# Designing a minibinder for a Lactobacillus peptidase-domain protein

A phenylalanine at the very end of the target chain is the lone aromatic residue in a site rich in valine and isoleucine. The target is a peptidase S24/S26A/S26B/S26C domain-containing protein from Lactobacillus sp. XA3, and its partner is a 91-residue minibinder.

Target sequence: MRKHAGDKEIIVTYINGESMNRIMPNHSLIAIKKCTSVKDLRDGDIVAFKDAEQMCVKEFFNDFQSRTFSFSPNSADKSLTPVIYRWEDTKNIKIIGKVVICVVNF

Starting binder: ELEKGPEGLYWVYVRDKDGRHAEYIAVFDDDALEAFEYAVEVALQIFPADVLIFEIAVDESERDAVEEFREYLREIEEETGREFRLHVEIQ

Structure prediction before any mutation:
Amino acid sequence: MRKHAGDKEIIVTYINGESMNRIMPNHSLIAIKKCTSVKDLRDGDIVAFKDAEQMCVKEFFNDFQSRTFSFSPNSADKSLTPVIYRWEDTKNIKIIGKVVICVVNF
Amino acid sequence: ELEKGPEGLYWVYVRDKDGRHAEYIAVFDDDALEAFEYAVEVALQIFPADVLIFEIAVDESERDAVEEFREYLREIEEETGREFRLHVEIQ
């Protein structure tokens, strides 16, 4: 079925933070496709979510060995660390959506 | 020269016809048509010009997706009153 432009829930905003600065510099314009379930995510998705009421953008991974979801930085700042949730704690993850676009100036 | 992106990434180059505003849009997606549609949605929000030029690079396996994208562009032209021009490079 063909998707119409008005059928997508897309949030356009600026990235605020250094957690993904190897891919998306701070203050880059990004577009987020809204979604609320970890079931919609795949390894490598760049995800916007709230952790302790702070909006974060990090890379999603599902670790079957440890049974965890991790939201990992991709940053030149080595002090930044993943946010990790056990599979059974998914209610604590407030997913905003997937980052689908970064506008790049060369 | 625009190159086809690696797996999971599509590049779309967008400019107005006067050349006053141009952007490279990186789309993180596994599906070419969906990626191009996202790029158009964002371009409509950030480009005010009546005429927009899109440039994409695809491989042979994506020819059908490009034809669907042309149909999508025509639909959006009718809905918005904008004019779109599409340049495609097969790689």

All structures and binding effects here are computed, and only experiments could confirm them.

At the start, the binder's second strand pairs with the target's last strand: binder Y24, A26 and F28 form backbone hydrogen bonds with target V104, C102 and V100, respectively. The binder's first helix covers the adjoining surface. Every replacement is made in the binder, and each mutant is compared with the parent sequence, the best design so far.

## Mutant 1

What does E23V/Y24E do in the second strand?

Prediction: The calculation disfavors it and finds no reliable bound arrangement. In the parent sequence, binder E23 rests on target V103 and binder Y24 on target F106. A charge may be a poor substitute for that aromatic contact, but the two replacements cannot be separated.

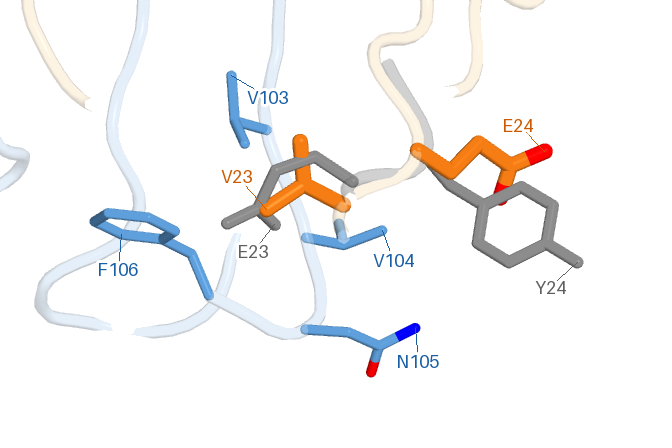
Y24E and E23V beside target V103, V104, N105 and F106, with old side chains gray, new ones orange and target residues blue. Throughout, dashed lines are the polar contacts of just the one model drawn; the description keeps to bonds found in a majority of the models.

## Mutant 2

How does Y24L/A26N fare in the same strand?

Prediction: Predicted affinity rises sharply, and this becomes the parent sequence. The binder shifts: position 24 leaves target F106 for I101 and V103, and binder E23 takes over the backbone bond to target V104. Binder N26 only grazes the target. Leucine plausibly suits its aliphatic neighbors, though either replacement could drive the shift.

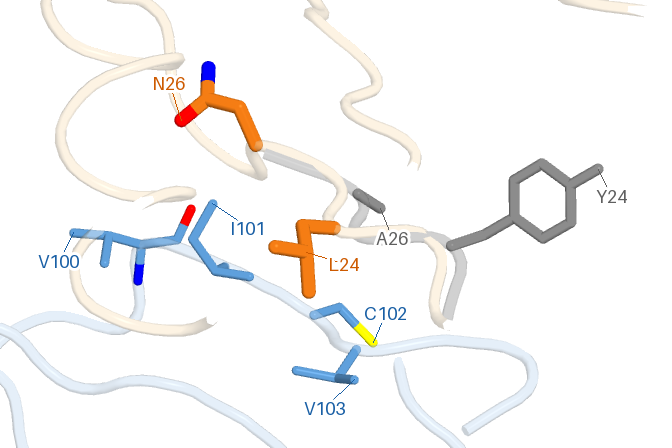
Y24L and A26N near target V100, I101, C102 and V103, with the old binder laid onto the new pose.

## Mutant 3

What follows from E23S/F28M, also in the second strand?

Prediction: It is strongly disfavored by the calculation. Binder S23 keeps a hydrogen bond to target N105 but loses target V104, and as the pose moves, binder I25 loses its backbone bond to target C102. Binder M28 actually gains contacts, so the altered strand pairing is one possible cause.

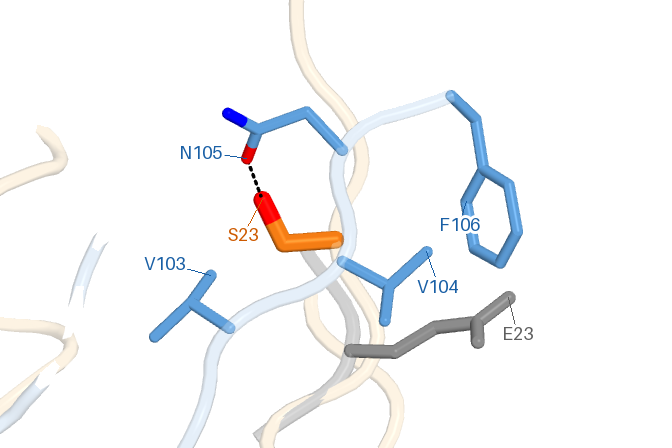
E23S beside target V103, V104, N105 and F106.

## Mutant 4

What happens with E23D/E37Q, spanning the second strand and first helix?

Prediction: Computed affinity holds about level, and the parent sequence stays. Binder D23 reproduces glutamate's contacts with target V104 and N105. Binder Q37 trades salt bridges to target K3 and K8 for a hydrogen bond to K8, suggesting that this charge is dispensable.

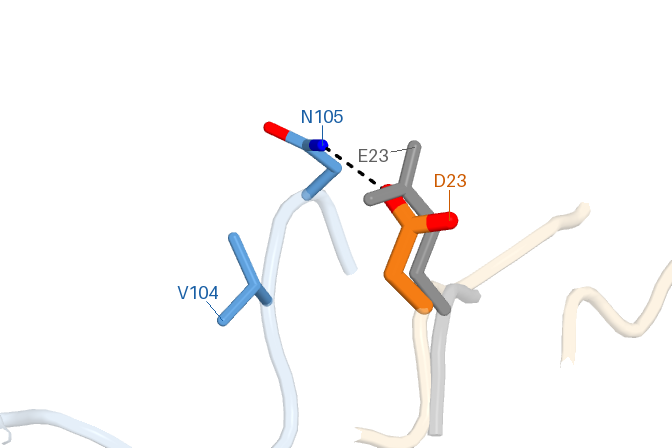
E23D beside target V104 and N105.

## Mutant 5

How does the calculation judge R20F/E23D/I46L?

Prediction: It is neither favored nor disfavored, and is not kept. Binder F20, in a loop, finds no lasting contact, and D23 again stands in for glutamate. In the first helix, binder L46 adds target L29 and V103 to its F106 contact, while binder V42 loses target I101. These changes may cancel.

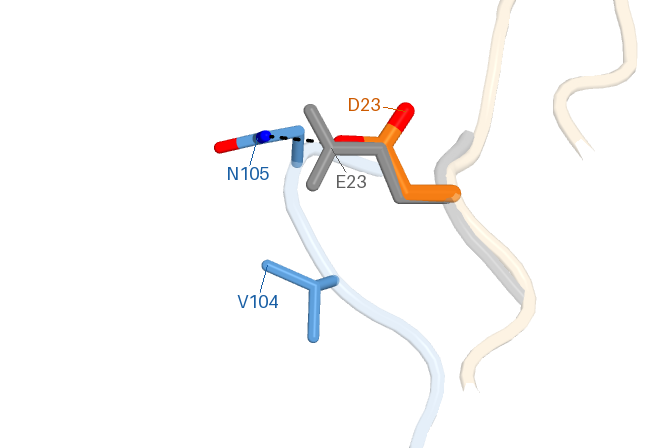
E23D with target V104 and N105.

## Mutant 6

What comes of A22P/I25L/F47M, in the second strand and two loops?

Prediction: The calculation favors it, and all three replacements carry forward. Binder L25 lies against target I101 and V103, whereas isoleucine touched V104. The backbone bonds to target V104 and C102 pass from binder positions 23 and 25 to 24 and 26. Binder P22 retains target F106, while M47 lets it go. The new register may fit better, but no single replacement can claim the gain.

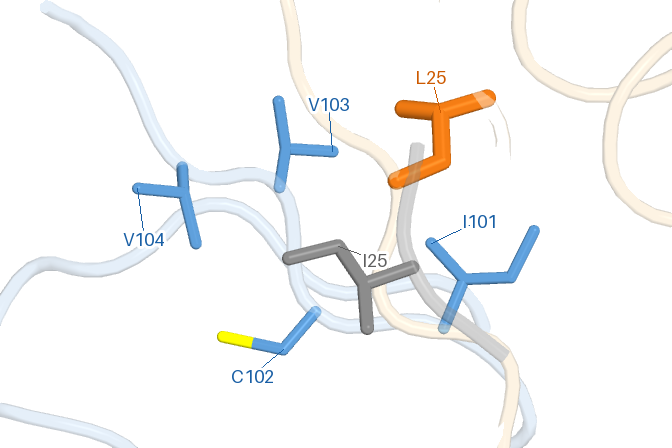
I25L beside target I101, C102, V103 and V104.

## Mutant 7

What is the effect of L24F/E41D/Y72T, across the second strand and both helices?

Prediction: Predicted affinity is essentially unchanged, so the parent sequence remains. Binder F24 keeps its backbone bond and reaches target F106. The shorter D41 retains target I10 but loses G6 and K8, and binder T72 gives up target K3. Added aromatic packing may offset these losses.

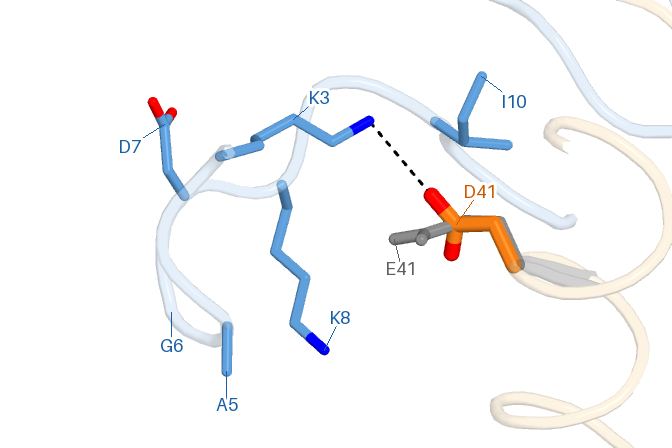
E41D near target K3, A5, G6, D7, K8 and I10.

## Mutant 8

How does F28M/I76M, in the second strand and second helix, compare?

Prediction: Predicted affinity falls. Binder F28 now occupies a hydrophobic pocket of target I23, M24, I46, V100, I101 and C102. Methionine keeps the backbone bond but touches only V100 and I101, probably filling the space less well than a ring. Binder M76 also trades target K3 for A5 and may share responsibility.

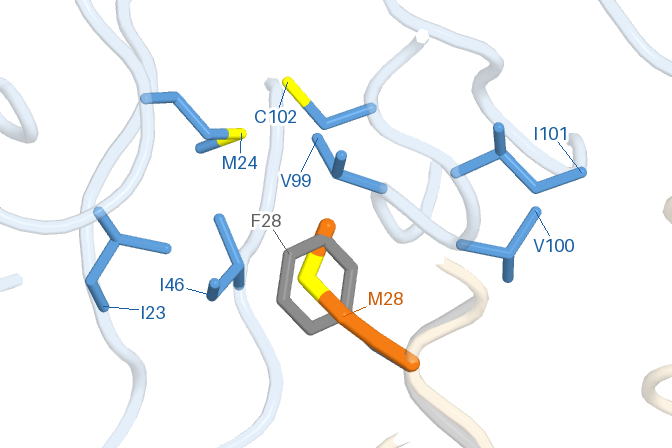
F28M among target I23, M24, I46, V99, V100, I101 and C102.

## Mutant 9

What about A39M/Y72F, one replacement in each helix?

Prediction: Modelled affinity falls steeply. Binder position 39 only brushes target I101 before and after, while binder F72 loosens the contact with target K3. These modest changes hardly explain so large a drop. Methionine may crowd the binder's own core where alanine fits.

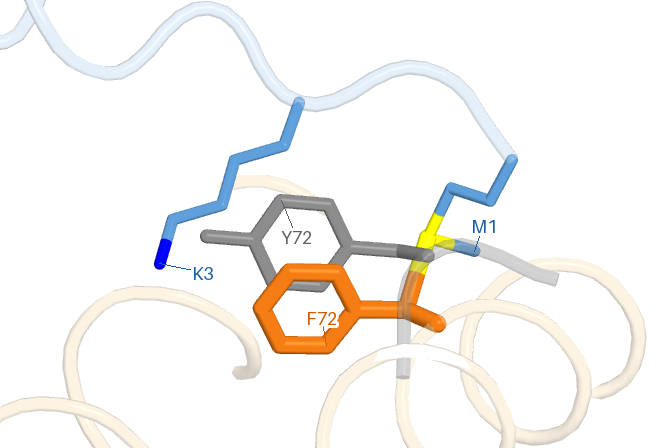
Y72F near target M1 and K3.

## Mutant 10

What results from exchanging two aromatics in F28V/Y38Q?

Prediction: The calculation strongly disfavors the pair. Binder V28 keeps the backbone bond to target V100 but loses all the pocket packing. In the first helix, binder Q38 retains target I10 and V100 but no longer lies against K8 or K33. Losing either ring's broad surface could be costly.

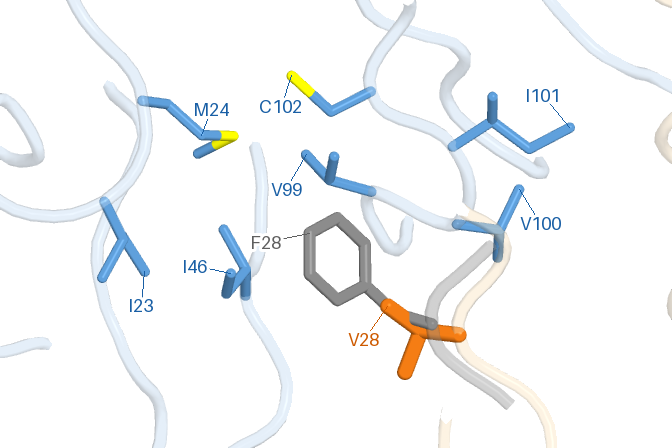
F28V among target I23, M24, I46, V99, V100, I101 and C102.

## Mutant 11

Where does L25A/E78N lead?

Prediction: Predicted affinity falls. Binder A25 lacks leucine's packing on target I101 and V103, and the strand returns to its previous register. In the second helix, binder N78 loses a salt bridge to target R2. A larger side chain at 25 may help seat the strand, though its effect is not isolated.

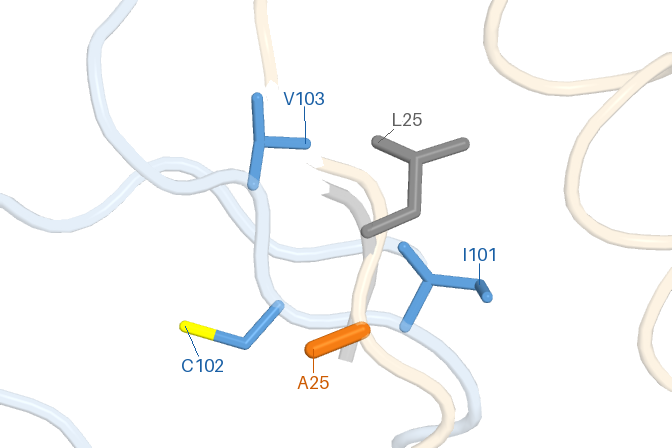
L25A beside target I101, C102 and V103.

## Mutant 12

What happens when E41K/E79Q replaces two helical glutamates?

Prediction: This mutant is disfavored by the calculation. Binder K41 still bonds to the backbone of target G6 but loses K8 and I10, and binder Q79 disengages from target H4 and A5. Added positive charge may be unwelcome beside the target's lysine-bearing N-terminal segment.

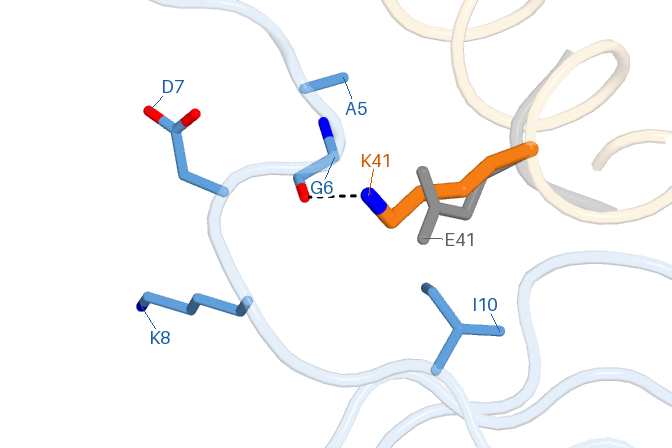
E41K near target A5, G6, D7, K8 and I10.

## Mutant 13

How does D30E/A39N, in a loop and the first helix, perform?

Prediction: It is heavily disfavored, and the calculation yields no trustworthy complex. In the parent sequence, binder D30 forms a salt bridge with target R42 and binder A39 skims target I101. Glutamate preserves the charge, so the larger, polar N39 seems the likelier problem.

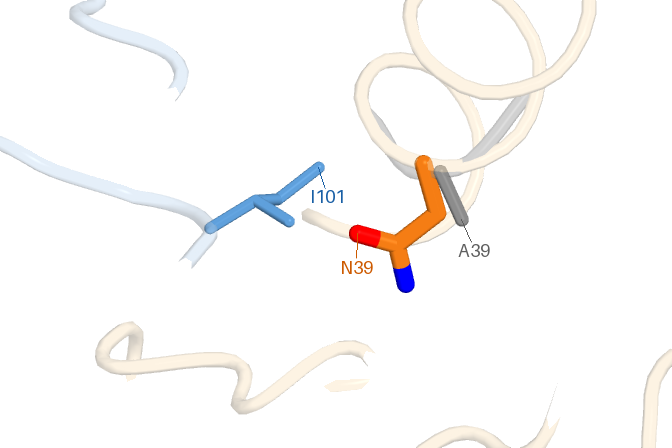
A39N near target I101.

## Mutant 14

What does L24E/E75G/E79P do?

Prediction: Computed affinity falls. Binder E24 keeps its backbone bond to target V104 and even reaches F106. Binder G75 and P79, however, lose the contacts with target K3, H4 and A5. Glycine and proline both tend to destabilize helices, so damage to the second helix is plausible.

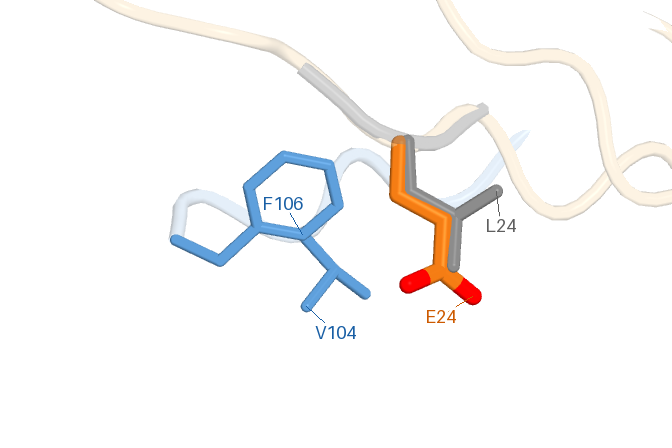
L24E beside target V104 and F106.

## Mutant 15

How does G5A/E23L, in a loop and the second strand, fare?

Prediction: Predicted affinity rises, giving a new parent sequence. Binder E23 touched target V103, and leucine covers both V103 and N105. A nonpolar side chain probably suits the valine better. Binder position 5 makes no lasting target contact either way, although alanine could act through the fold.

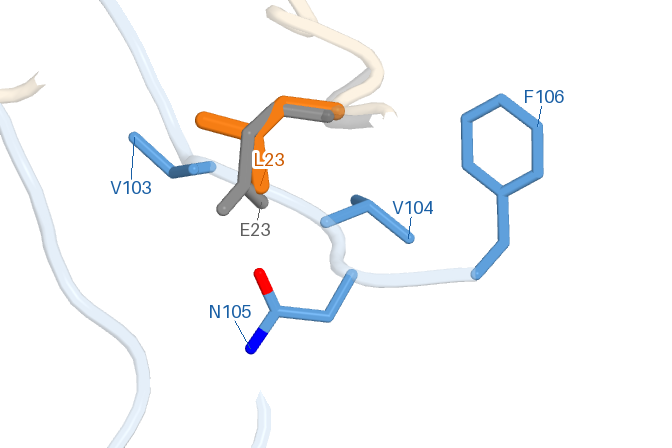
E23L beside target V103, V104, N105 and F106.

## Mutant 16

What is the outcome of L23F/F28Q/A39M?

Prediction: Predicted affinity falls a long way. Binder Q28 leaves the hydrophobic pocket and bonds to the backbone of target D43. The strand slides, bringing binder F23 onto target I101 and V103, while binder M39 remains peripheral. The vacated pocket is a likely cause, but A39M also appears in the strongly disfavored mutant 9.

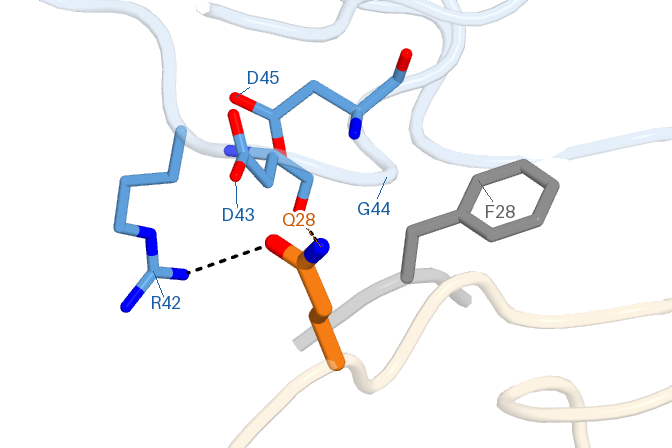
F28Q near target R42, D43, G44 and D45, with the old binder laid onto the new pose.

## Mutant 17

What do the loop replacements E7P/H21G/D30S bring?

Prediction: The calculation shows no clear preference, and the parent sequence is retained. Binder positions 7 and 21 have no persistent target contact before or after. Binder S30 loses only a glancing contact with target R42, which apparently contributes little.

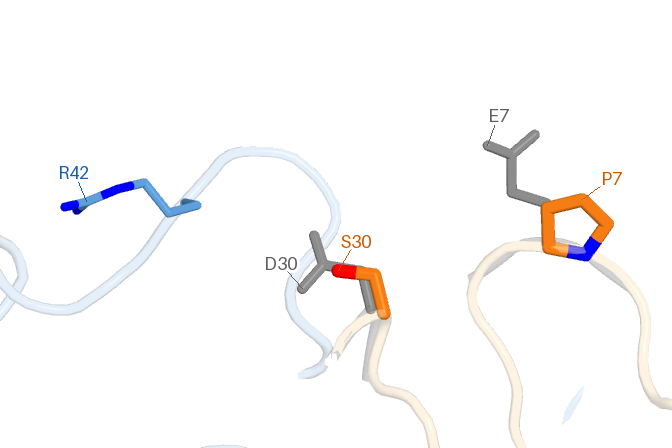
D30S and E7P, with target R42 drawn.

## What this target wants from a binder

The best design is mutant 15, which the calculation strongly favors over the start. It carries G5A/A22P/E23L/Y24L/I25L/A26N/F47M.

Final binder: ELEKAPEGLYWVYVRDKDGRHPLLLNVFDDDALEAFEYAVEVALQIMPADVLIFEIAVDESERDAVEEFREYLREIEEETGREFRLHVEIQ

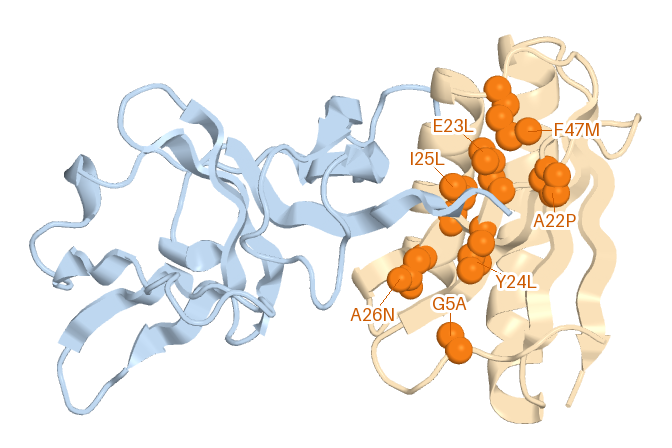
The final complex, with the target pale blue, the binder pale orange and side chains that differ from the start as orange spheres.

The predictions favor a paired strand in which binder positions 24, 26 and 28 bond to the backbone of target V104, C102 and V100. Its side chains are mostly nonpolar: leucines at 23 and 25 cover target V103, with binder L25 also on target I101, and leucine or phenylalanine at 24 lies on target V104. Binder Y13 and P22 meet the terminal F106. Phenylalanine is preferred at 28, in the pocket around target I23, M24 and I46.

The favored helices place binder Y38 and E41 against target K8 and I10, nonpolar V42 and I46 against the target's strands, and binder E79 against target H4 and A5. The charges at binder 30 and 37 appear optional.

The predictions argue against replacing binder F28, enlarging A39, trimming L25 to alanine, putting glutamate at 24 or lysine at 41, and adding glycine or proline to the second helix. Each of these changes comes paired with others, so each warning is an inference, best supported where it recurs most, at 28 and 39.